Designing a minibinder against a bacterial diphosphokinase

The target was bacterial 2-amino-4-hydroxy-6-hydroxymethyldihydropteridine diphosphokinase.

Target sequence: MRGGLRLLTPLCPIHLALADITRLLLSENSNTRVFIGIGTNVGDRSNYIDRALDKLRLEDQIWIEAVSSIYETVPVGLQDQPNFLNGVIRIKTAVRPLNLLEILKRIEVQVGRQYRKRWGPREIDLDILIYGDLILDPPLLRIPHPEMLNRQFVLQPLVEIQPDLIHPSCNQTISQIVCHMATEIETISRERKNSDSRQ

Starting minibinder: MSRSPRFLAALLEAVDDVVFGAIEQGRSPEAPLLEFVRRAEAAAEEYERGDPEAGLRAMERLRDEQRRARERGRRERARRR

The two are predicted to dock like this:
Amino acid sequence: MRGGLRLLTPLCPIHLALADITRLLLSENSNTRVFIGIGTNVGDRSNYIDRALDKLRLEDQIWIEAVSSIYETVPVGLQDQPNFLNGVIRIKTAVRPLNLLEILKRIEVQVGRQYRKRWGPREIDLDILIYGDLILDPPLLRIPHPEMLNRQFVLQPLVEIQPDLIHPSCNQTISQIVCHMATEIETISRERKNSDSRQ
Amino acid sequence: MSRSPRFLAALLEAVDDVVFGAIEQGRSPEAPLLEFVRRAEAAAEEYERGDPEAGLRAMERLRDEQRRARERGRRERARRR
């Protein structure tokens, strides 16, 4: 392809990926609000959560602002495993996203994480759900967490501690996201009833 | 097969190995990722403005290097146990 508009192609995926990686390396200003998902479904589940919170509190550059109630939920992956305990932690930190990921993975190991089957039981999981307004989509670390909008075990504790949080990708509050899902279900049901009654 | 999807797949595989290789060793991934990005940018420049096949091979060599480094780190860690 020579001499045509194809020589002025849009930014190729390679440069987009390199730009995303560069953004991971850039430092946000200090005191960014971050939301971390916490989950466990094996062993002494409450003890694992308590130990993870204790380790997180010991991190010099991390300040816990809020911890949600802990919810019991059914597993999403393999169905023949124990129920999860889930919650959300709101923190403030100046730690950049990749270093925060390293801290969270280190805490998982310190609490006793054993690696098993994909989607299987977990002593502890710590996930970055939202990191300020950051939108980051390389395969290695996706922020906001790509599955959070479909997970009640994330949305319920999140609405509890920060209902007015705006999800950066869809630009709606967590309250609106939950409400729209419930309203959509009711609207579909009402339309079916109205169709039947108009005979 | 198109060379662009192969280049991108190799790039993203290598990024994964660089970052999680560092995390597995209890180290910040930022410095090794910065070093990798410089090498990946050179391969991308060769791919886009030089010889695309040479750029692709350079990126695939980088990917293989990072996979081998991650595997060596795992073996060294296991021997300390």
């Amino acid at each position: 392809m020579r001499g045509g508009l194809r020589l002025l192609t849009p930014l190729c995926p390679i440069h987009l990926a390199l730009a995303d990686i560069t953004r991971l390396l850039l430092s946000e200003n200090s005191n960014t609000r971050v939301f971390i998902g916490i989950g466990t479904n094996v062993g002494d589940r409450s003890n694992y959560i308590d130990r993870a919170l204790d380790k997180l509190r010991l991190e010099d550059q991390i300040w816990i602002e809020a911890v949600s109630s802990i919810y019991e939920t059914v597993p999403v992956g393999l169905q023949d495993q124990p129920n999860f305990l889930n919650g959300v932690i709101r923190i403030k930190t100046a730690v950049r996203p990749l270093n925060l990921l390293e801290i969270l993975k280190r805490i998982e190991v310190q609490v006793g994480r054993q690696y098993r089957k994909r989607w299987g039981p977990r002593e502890i999981d710590l996930d970055i759900l939202i990191y300020g307004d950051l939108i980051l989509d390389p395969p290695l670390l996706r922020i906001p967490h790509p599955e959070m909008l479909n997970r009640q075990f994330v949305l319920q504790p999140l609405v509890e501690i920060q209902p007015d949080l705006i999800h950066p990708s869809c630009n709606q509050t967590i309250s609106q996201i939950v409400c729209h899902m419930a309203t959509e279900i009711e609207t579909i049901s009402r339309e079916r009833k109205n169709s039947d009654s108009r005979q | 097969m198109s060379r662009s999807p192969r280049f991108l797949a190799a790039l993203l595989e290598a990024v994964d190995d660089v970052v999680f290789g560092a995390i597995e060793q209890g180290r910040s991934p930022e410095a090794p990722l910065l070093e990798f990005v410089r090498r990946a940018e050179a391969a991308a420049e060769e791919y886009e403005r030089g010889d695309p096949e040479a750029g692709l091979r350079a990126m695939e060599r980088l990917r293989d290097e990072q996979r081998r480094a991650r595997e060596r780190g795992r073996r060294e860690r296991a021997r300390r146990r």

All structures and binding effects described here were computed, not observed in experiments.

The first design made the replacements p.Phe20Met/p.Ala44Phe in the starting binder, which served as the initial reference. Binder Phe20, on helix 1, had rested against target Leu101, while Ala44, on helix 2, had grazed target Ile14 and Leu18. The result was a far poorer predicted binder, with no reliable bound arrangement. A ring may have been too large for the space around alanine.

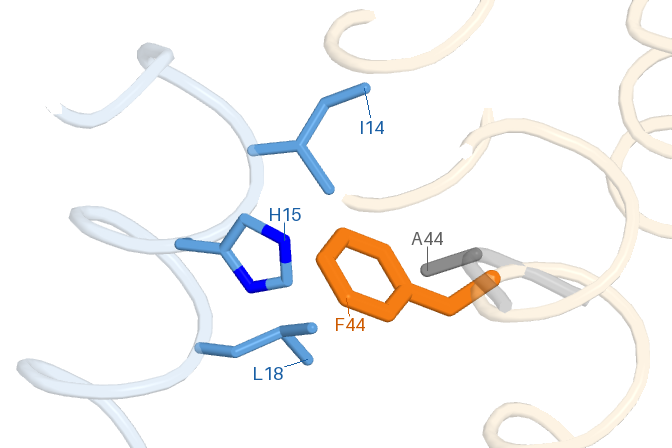
The p.Ala44Phe replacement, overlaid on the reference pose near target Ile14, His15 and Leu18, with the old side chain gray, the new one orange and target residues blue. These views use one predicted model apiece and draw its polar contacts as dashes; some don't hold up in repeat predictions, and the text doesn't count them.

Next came p.Phe7Ile/p.Val19Thr/p.Glu30Gln/p.Tyr47Arg. Binder Phe7 and Tyr47 had contacted target Ile14, and Val19 had met target Leu140. Binder Glu30 had touched target Leu25, hydrogen-bonded to Asn99 and formed a salt bridge with Arg96. This was a much poorer predicted binder and could not be placed with confidence. Neutralizing the glutamate and disturbing hydrophobic contacts were both plausible causes.

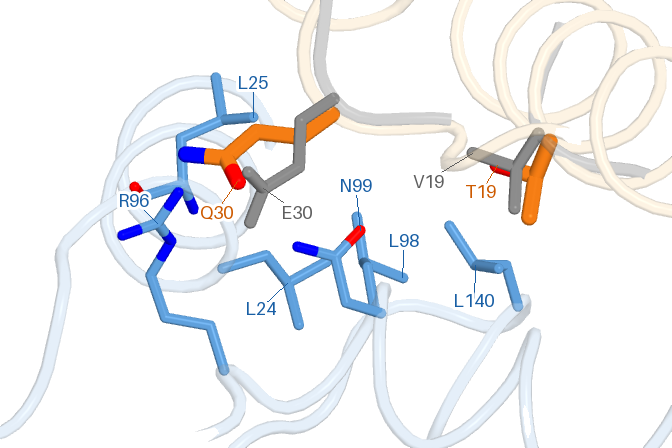
The p.Glu30Gln/p.Val19Thr replacements, overlaid on the reference pose near target Arg96, Asn99 and Leu140.

In p.Leu8Tyr/p.Leu12Phe, aromatic rings replaced leucines that had lain against target Pro13 and Pro139, respectively. The pair made a far poorer predicted binder. No dependable complex emerged, perhaps because the rigid rings fitted badly between helix 1 and the prolines.

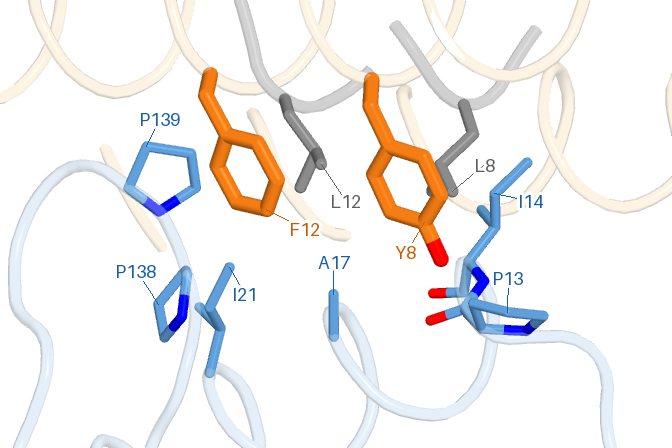
The p.Leu8Tyr/p.Leu12Phe replacements beside target Pro13, Ile14 and Pro139.

The design p.Arg27Val/p.Glu30Asp changed a loop arginine that had brushed target Glu102 and shortened the acid paired with target Arg96. It was a much poorer predicted binder, of uncertain placement. Aspartate kept the charge but may have lacked the reach, and the loop replacement could also have contributed.

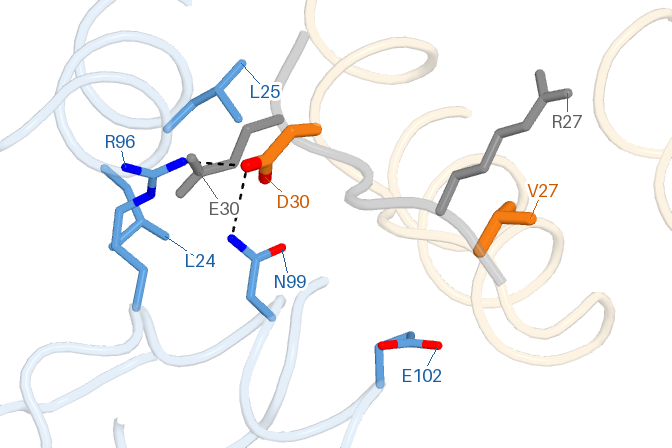
The p.Arg27Val/p.Glu30Asp replacements with target Arg96, Asn99 and Glu102.

The replacements p.Ile23Asn/p.Gly26Tyr/p.Glu30Ile/p.Glu48Asn altered binder Glu30 and three other sites. Binder Ile23 had nestled against target Leu101, Glu102 and Lys105, Gly26 had skimmed target Glu102, and Glu48 had hydrogen-bonded to target His15. A far poorer predicted binder resulted, without a credible pose. Making a hydrophobic contact polar and a charged contact hydrophobic probably mismatched both sites.

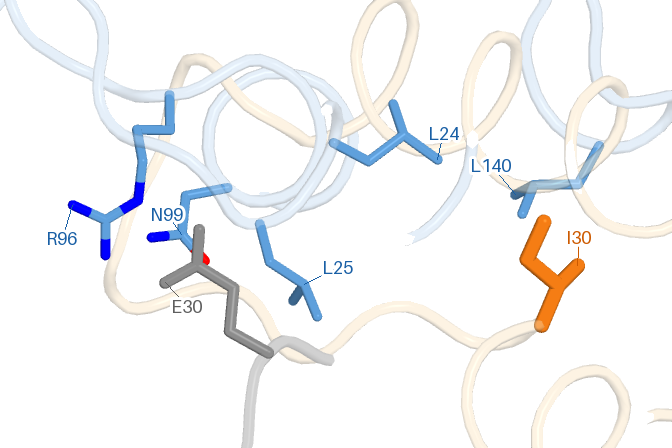
The p.Glu30Ile replacement, overlaid on the reference pose near target Leu25, Arg96 and Asn99.

With p.Leu12Arg/p.Leu34Pro, the binder exchanged leucines that had touched target Pro139 and Leu25, respectively. It became a much poorer predicted binder, and its position was unresolved. Proline lacks a backbone amide hydrogen and may have distorted helix 2 where it met the target.

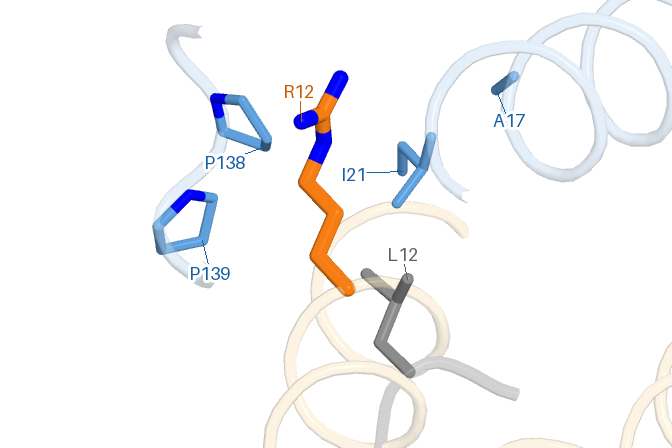
The p.Leu12Arg replacement near target Ile21, Pro138 and Pro139.

The design p.Arg27Val/p.Arg38Ala replaced two arginines, the first marginally touching target Glu102 and the second without a consistent partner. This was a poorer predicted binder, lacking a trustworthy pose. Such sparse contacts explained little, although positive charge near target Glu102 may have mattered.

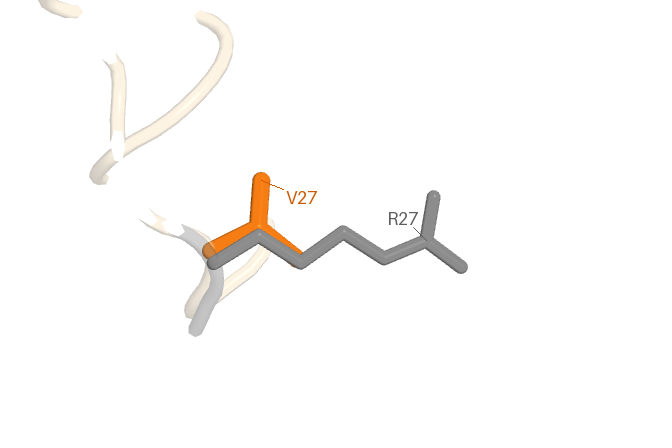
The p.Arg27Val replacement, with no target residue close enough to be drawn.

In p.Leu12Arg/p.Phe20Arg/p.Val37Leu/p.Glu71Arg, the first three sites had contacted target Pro139, Leu101 and Ile21, respectively, while binder Glu71 on helix 3 had no regular contact. The design was a comparable predicted binder, and the reference stayed. Binder Arg12 and Leu37 kept their predecessors' partners, Arg20 had none, and Leu8 gained target Ile14. The aliphatic stem of binder Arg12 apparently could substitute for leucine, which pointed toward proline as the problem in p.Leu12Arg/p.Leu34Pro.

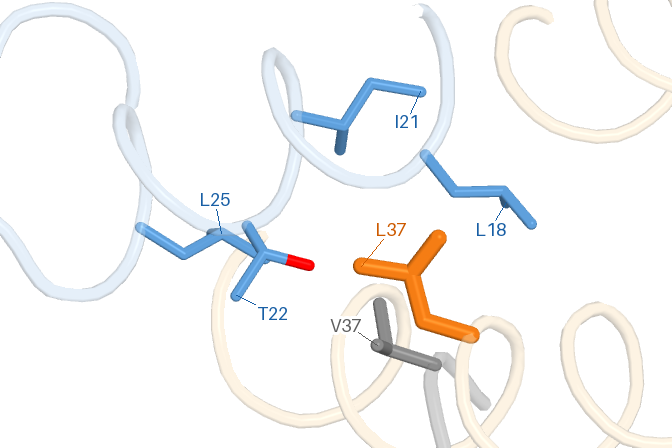
The p.Val37Leu replacement among target Leu18, Ile21, Thr22 and Leu25.

Then came p.Leu12Glu/p.Val15Phe/p.Phe20Ala/p.Glu30Phe. Binder Val15 had sat against target Ile21 and Leu140, while the other sites had engaged target Pro139, Leu101 and the Arg96 region. The combination gave a far poorer predicted binder with no convincing placement. Crowding at binder position 15 and loss of the salt bridge were reasonable suspects.

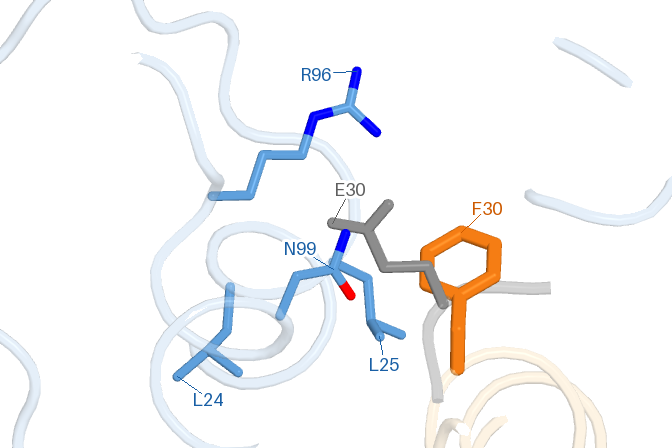
The p.Glu30Phe replacement beside target Leu25, Arg96 and Asn99.

The pair p.Asp16Pro/p.Arg27Lys changed residues that had only grazed target Leu140 and Glu102, respectively. This design was a better predicted binder and became the reference, carrying both replacements forward. Binder Pro16 now leaned on target Leu140, Lys27 still brushed target Glu102, and Glu48 lost its packing against target His15 but kept the hydrogen bond. A nonpolar ring may have suited the neighboring leucine better than a carboxylate did, though neither replacement was tested alone.

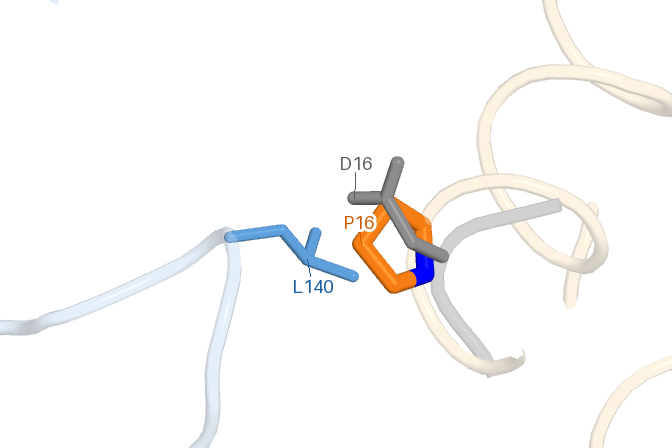
The p.Asp16Pro replacement next to target Leu140.

In p.Pro5Glu/p.Phe20Tyr/p.Leu34Phe/p.Glu48Asp, binder Pro5 had lacked a steady partner, and Phe20 had touched target Leu101 and Leu140. Binder Leu34 had met target Leu25, and Glu48 had bonded to target His15. The outcome was a better predicted binder, and all four replacements entered the reference. Binder Tyr20 lay against target Lys105 and Leu140, Phe34 and Asp48 preserved the earlier contacts, Glu5 stayed free, and Leu8 picked up target Ile14. Tyrosine's polar tip may have suited the lysine's surroundings, but the credit could not be divided.

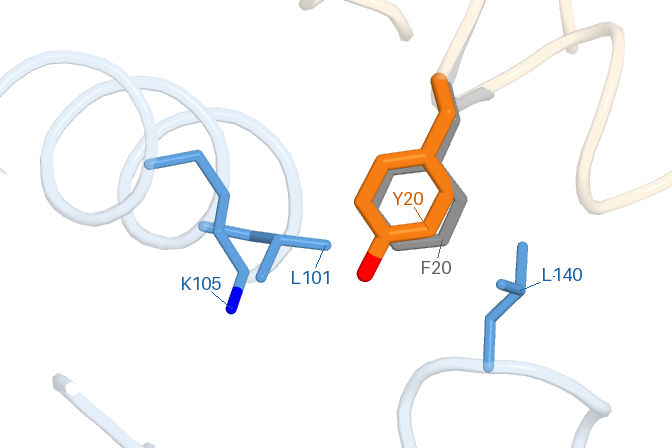
The p.Phe20Tyr replacement with target Leu101, Lys105 and Leu140.

The design p.Ile23Leu/p.Glu30Lys reshaped the side chain against target Leu101, Glu102 and Lys105, and reversed the charge facing target Arg96. It proved a much poorer predicted binder, with no reliable complex. Repulsion from the arginine was a likely factor, although the leucine could also have been costly.

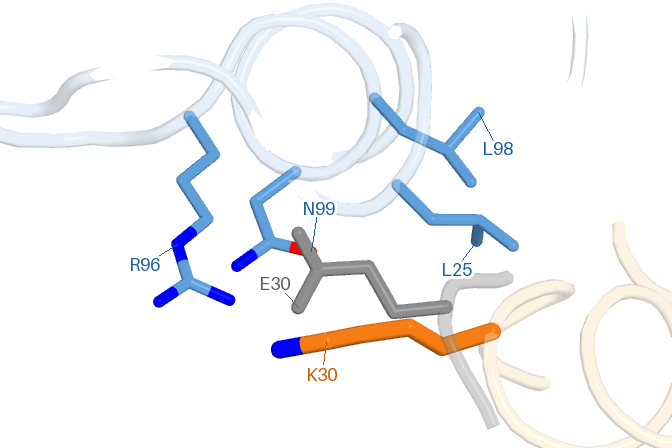
The p.Glu30Lys replacement near target Arg96, Leu98 and Asn99.

In p.Glu30Arg/p.Leu33Arg, arginines replaced the partner of target Arg96 and a leucine that had covered target Ile21 and Leu25. The design was a far poorer predicted binder and could not be positioned confidently. It probably brought like charges together while forcing another charge onto a hydrophobic patch.

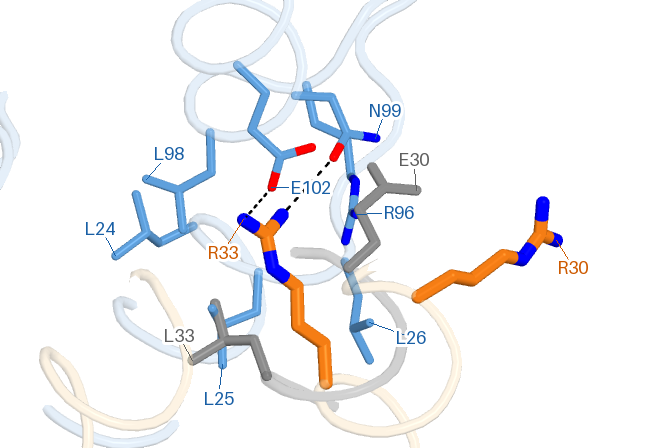
The p.Glu30Arg/p.Leu33Arg replacements near target Leu25, Arg96, Leu98 and Asn99.

Next was p.Ser4Thr/p.Pro16Val/p.Phe34Arg/p.Glu41Trp. In the reference, binder Ser4 and Pro16 had lightly touched target Ile14 and Leu140, while binder Phe34 and Glu41 had rested on target Leu25 and Leu18, respectively. This was about as good a predicted binder and was not carried forward. Binder Thr4 settled against target Ile14, and Val16 and Arg34 kept the old contacts. Binder Trp41 contacted target His15 and Leu18 and hydrogen-bonded to target Thr22. The contacts did not explain why this broader interface brought no gain.

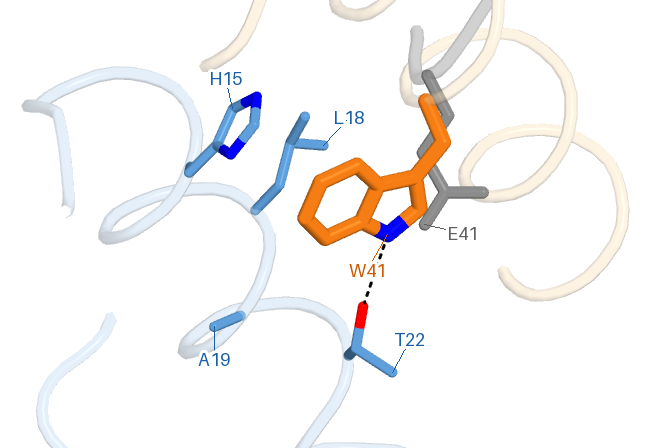
The p.Glu41Trp replacement beside target His15, Leu18 and Thr22.

The replacements p.Leu11Ala/p.Glu30Ala/p.Phe34Leu/p.Asp48Leu changed residues whose target partners had included Leu18, Arg96, Leu25 and His15, respectively. They produced a much poorer predicted binder with no dependable pose. Trimming a hydrophobic contact while removing two polar anchors probably cost too much.

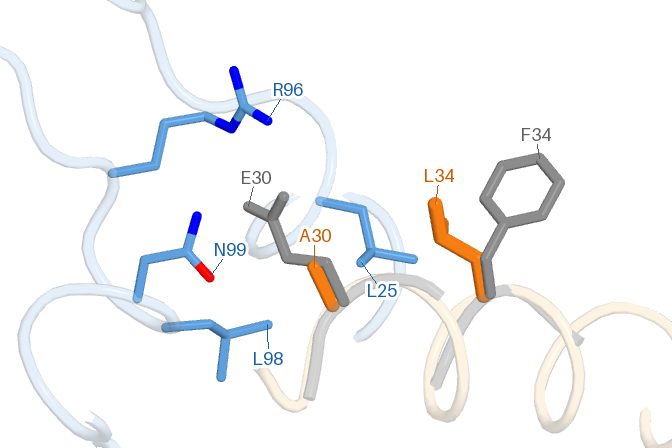
The p.Glu30Ala/p.Phe34Leu replacements, overlaid on the reference pose near target Leu25, Arg96 and Asn99.

With p.Phe34Leu/p.Tyr47Leu, leucines replaced rings that had lain on target Leu25 and Ile14, respectively. A better predicted binder resulted and became the reference. The restored binder Leu34 retained target Leu25, while Leu47 only skimmed target Ile14. Binder Val15 gained target Pro139, and Glu30 lost a contact with target Leu98. Smaller side chains may have let the helices settle differently, but the contacts gave no clear explanation.

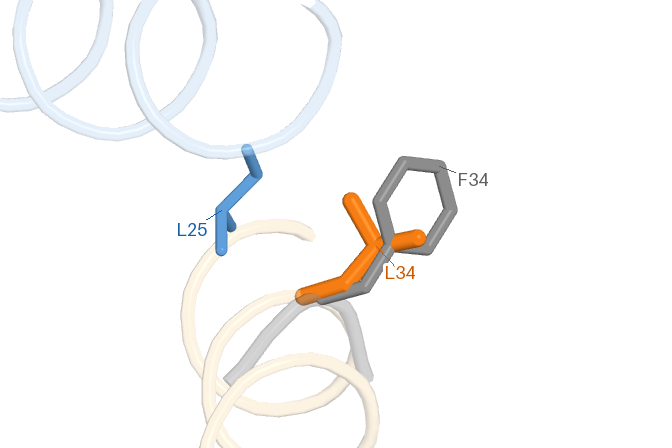
The p.Phe34Leu replacement next to target Leu25.

The design p.Lys27Glu/p.Asp48Gly changed the lysine bordering target Glu102 and the aspartate hydrogen-bonded to target His15. It was a far poorer predicted binder. Binder Glu27 still grazed target Glu102, whereas Gly48 lost the bond and merely brushed target Leu11. The missing bond, neighboring negative charges and glycine's flexibility within a helix could all have contributed.

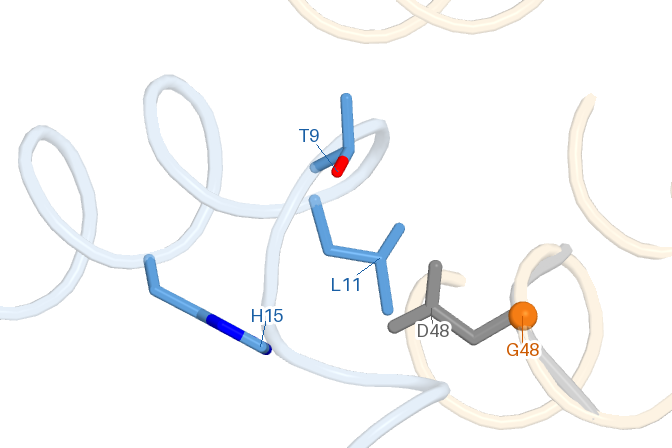
The p.Asp48Gly replacement with target Thr9, Leu11 and His15.

In p.Ile23Leu/p.Glu41Asp, binder Ile23 had contacted target Leu101, Glu102 and Lys105, and binder Glu41 had just reached target Leu18 and Thr22. The pair made a much poorer predicted binder. Binder Leu23 lost target Lys105, while Asp41 lightly touched target His15 and Leu18. Isoleucine's branching may have fitted this site particularly well, consistent with every design that replaced it, although none did so alone.

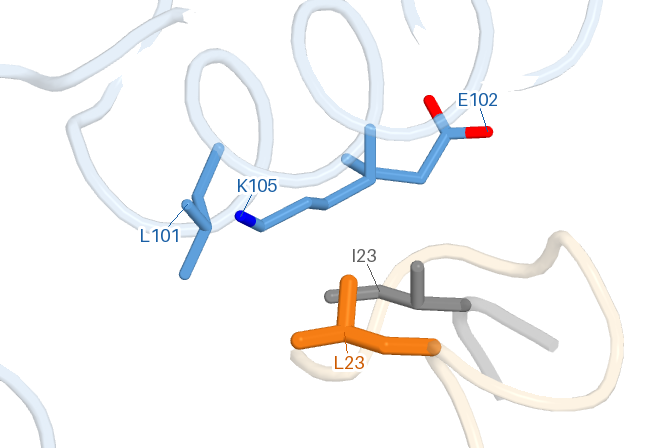
The p.Ile23Leu replacement beside target Leu101, Glu102 and Lys105.

The best design overall carried p.Pro5Glu/p.Asp16Pro/p.Phe20Tyr/p.Arg27Lys/p.Tyr47Leu/p.Glu48Asp. It was a far better predicted binder than the start, with a confidently modelled interface.

Final sequence: MSRSERFLAALLEAVPDVVYGAIEQGKSPEAPLLEFVRRAEAAAEELDRGDPEAGLRAMERLRDEQRRARERGRRERARRR

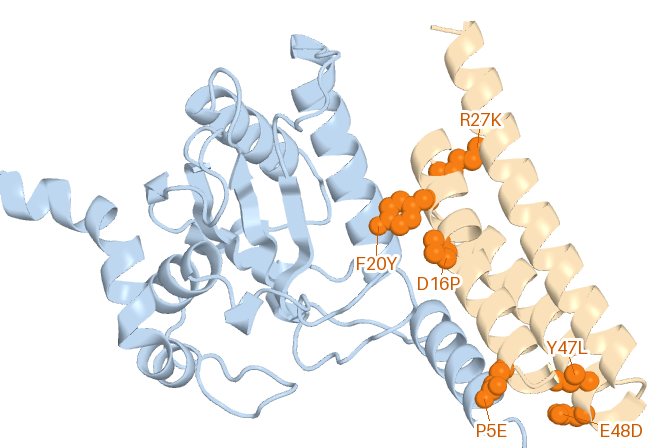
The whole final complex, with the target pale blue, the binder pale orange and side chains that differ from the start as orange spheres.

Taken together, the predictions favored a hydrophobic face spanning two binder helices. On helix 1, Phe7, Leu8 and Leu11 covered target Pro13, Ile14 and Leu18, while binder Leu12, Val15, Pro16 and Val19 covered target Pro139 and Leu140. Binder Ile23 met target Leu101, Glu102 and Lys105. On helix 2, Pro29 met target Leu98, and the aliphatic binder residues Leu33, Leu34 and Val37 lined the patch formed by target Leu18, Ile21 and Leu25.

The predictions also favored polar anchors around that face: binder Glu30 for target Arg96 and Asn99, Ser28 for target Asn99, and an acid at binder position 48 for target His15. Every design that replaced Glu30 was a far poorer predicted binder, though each carried other changes. A positive residue appeared preferable at binder position 27, whereas positions 12, 20 and 34 tolerated some variety. Binder Arg77 lay near target Arg113, a possible repulsion left untested. The predictions disfavored designs that removed the acidic anchors, replaced Ile23, put rings at binder positions 8, 15 or 44, charged position 33, or introduced proline at position 34.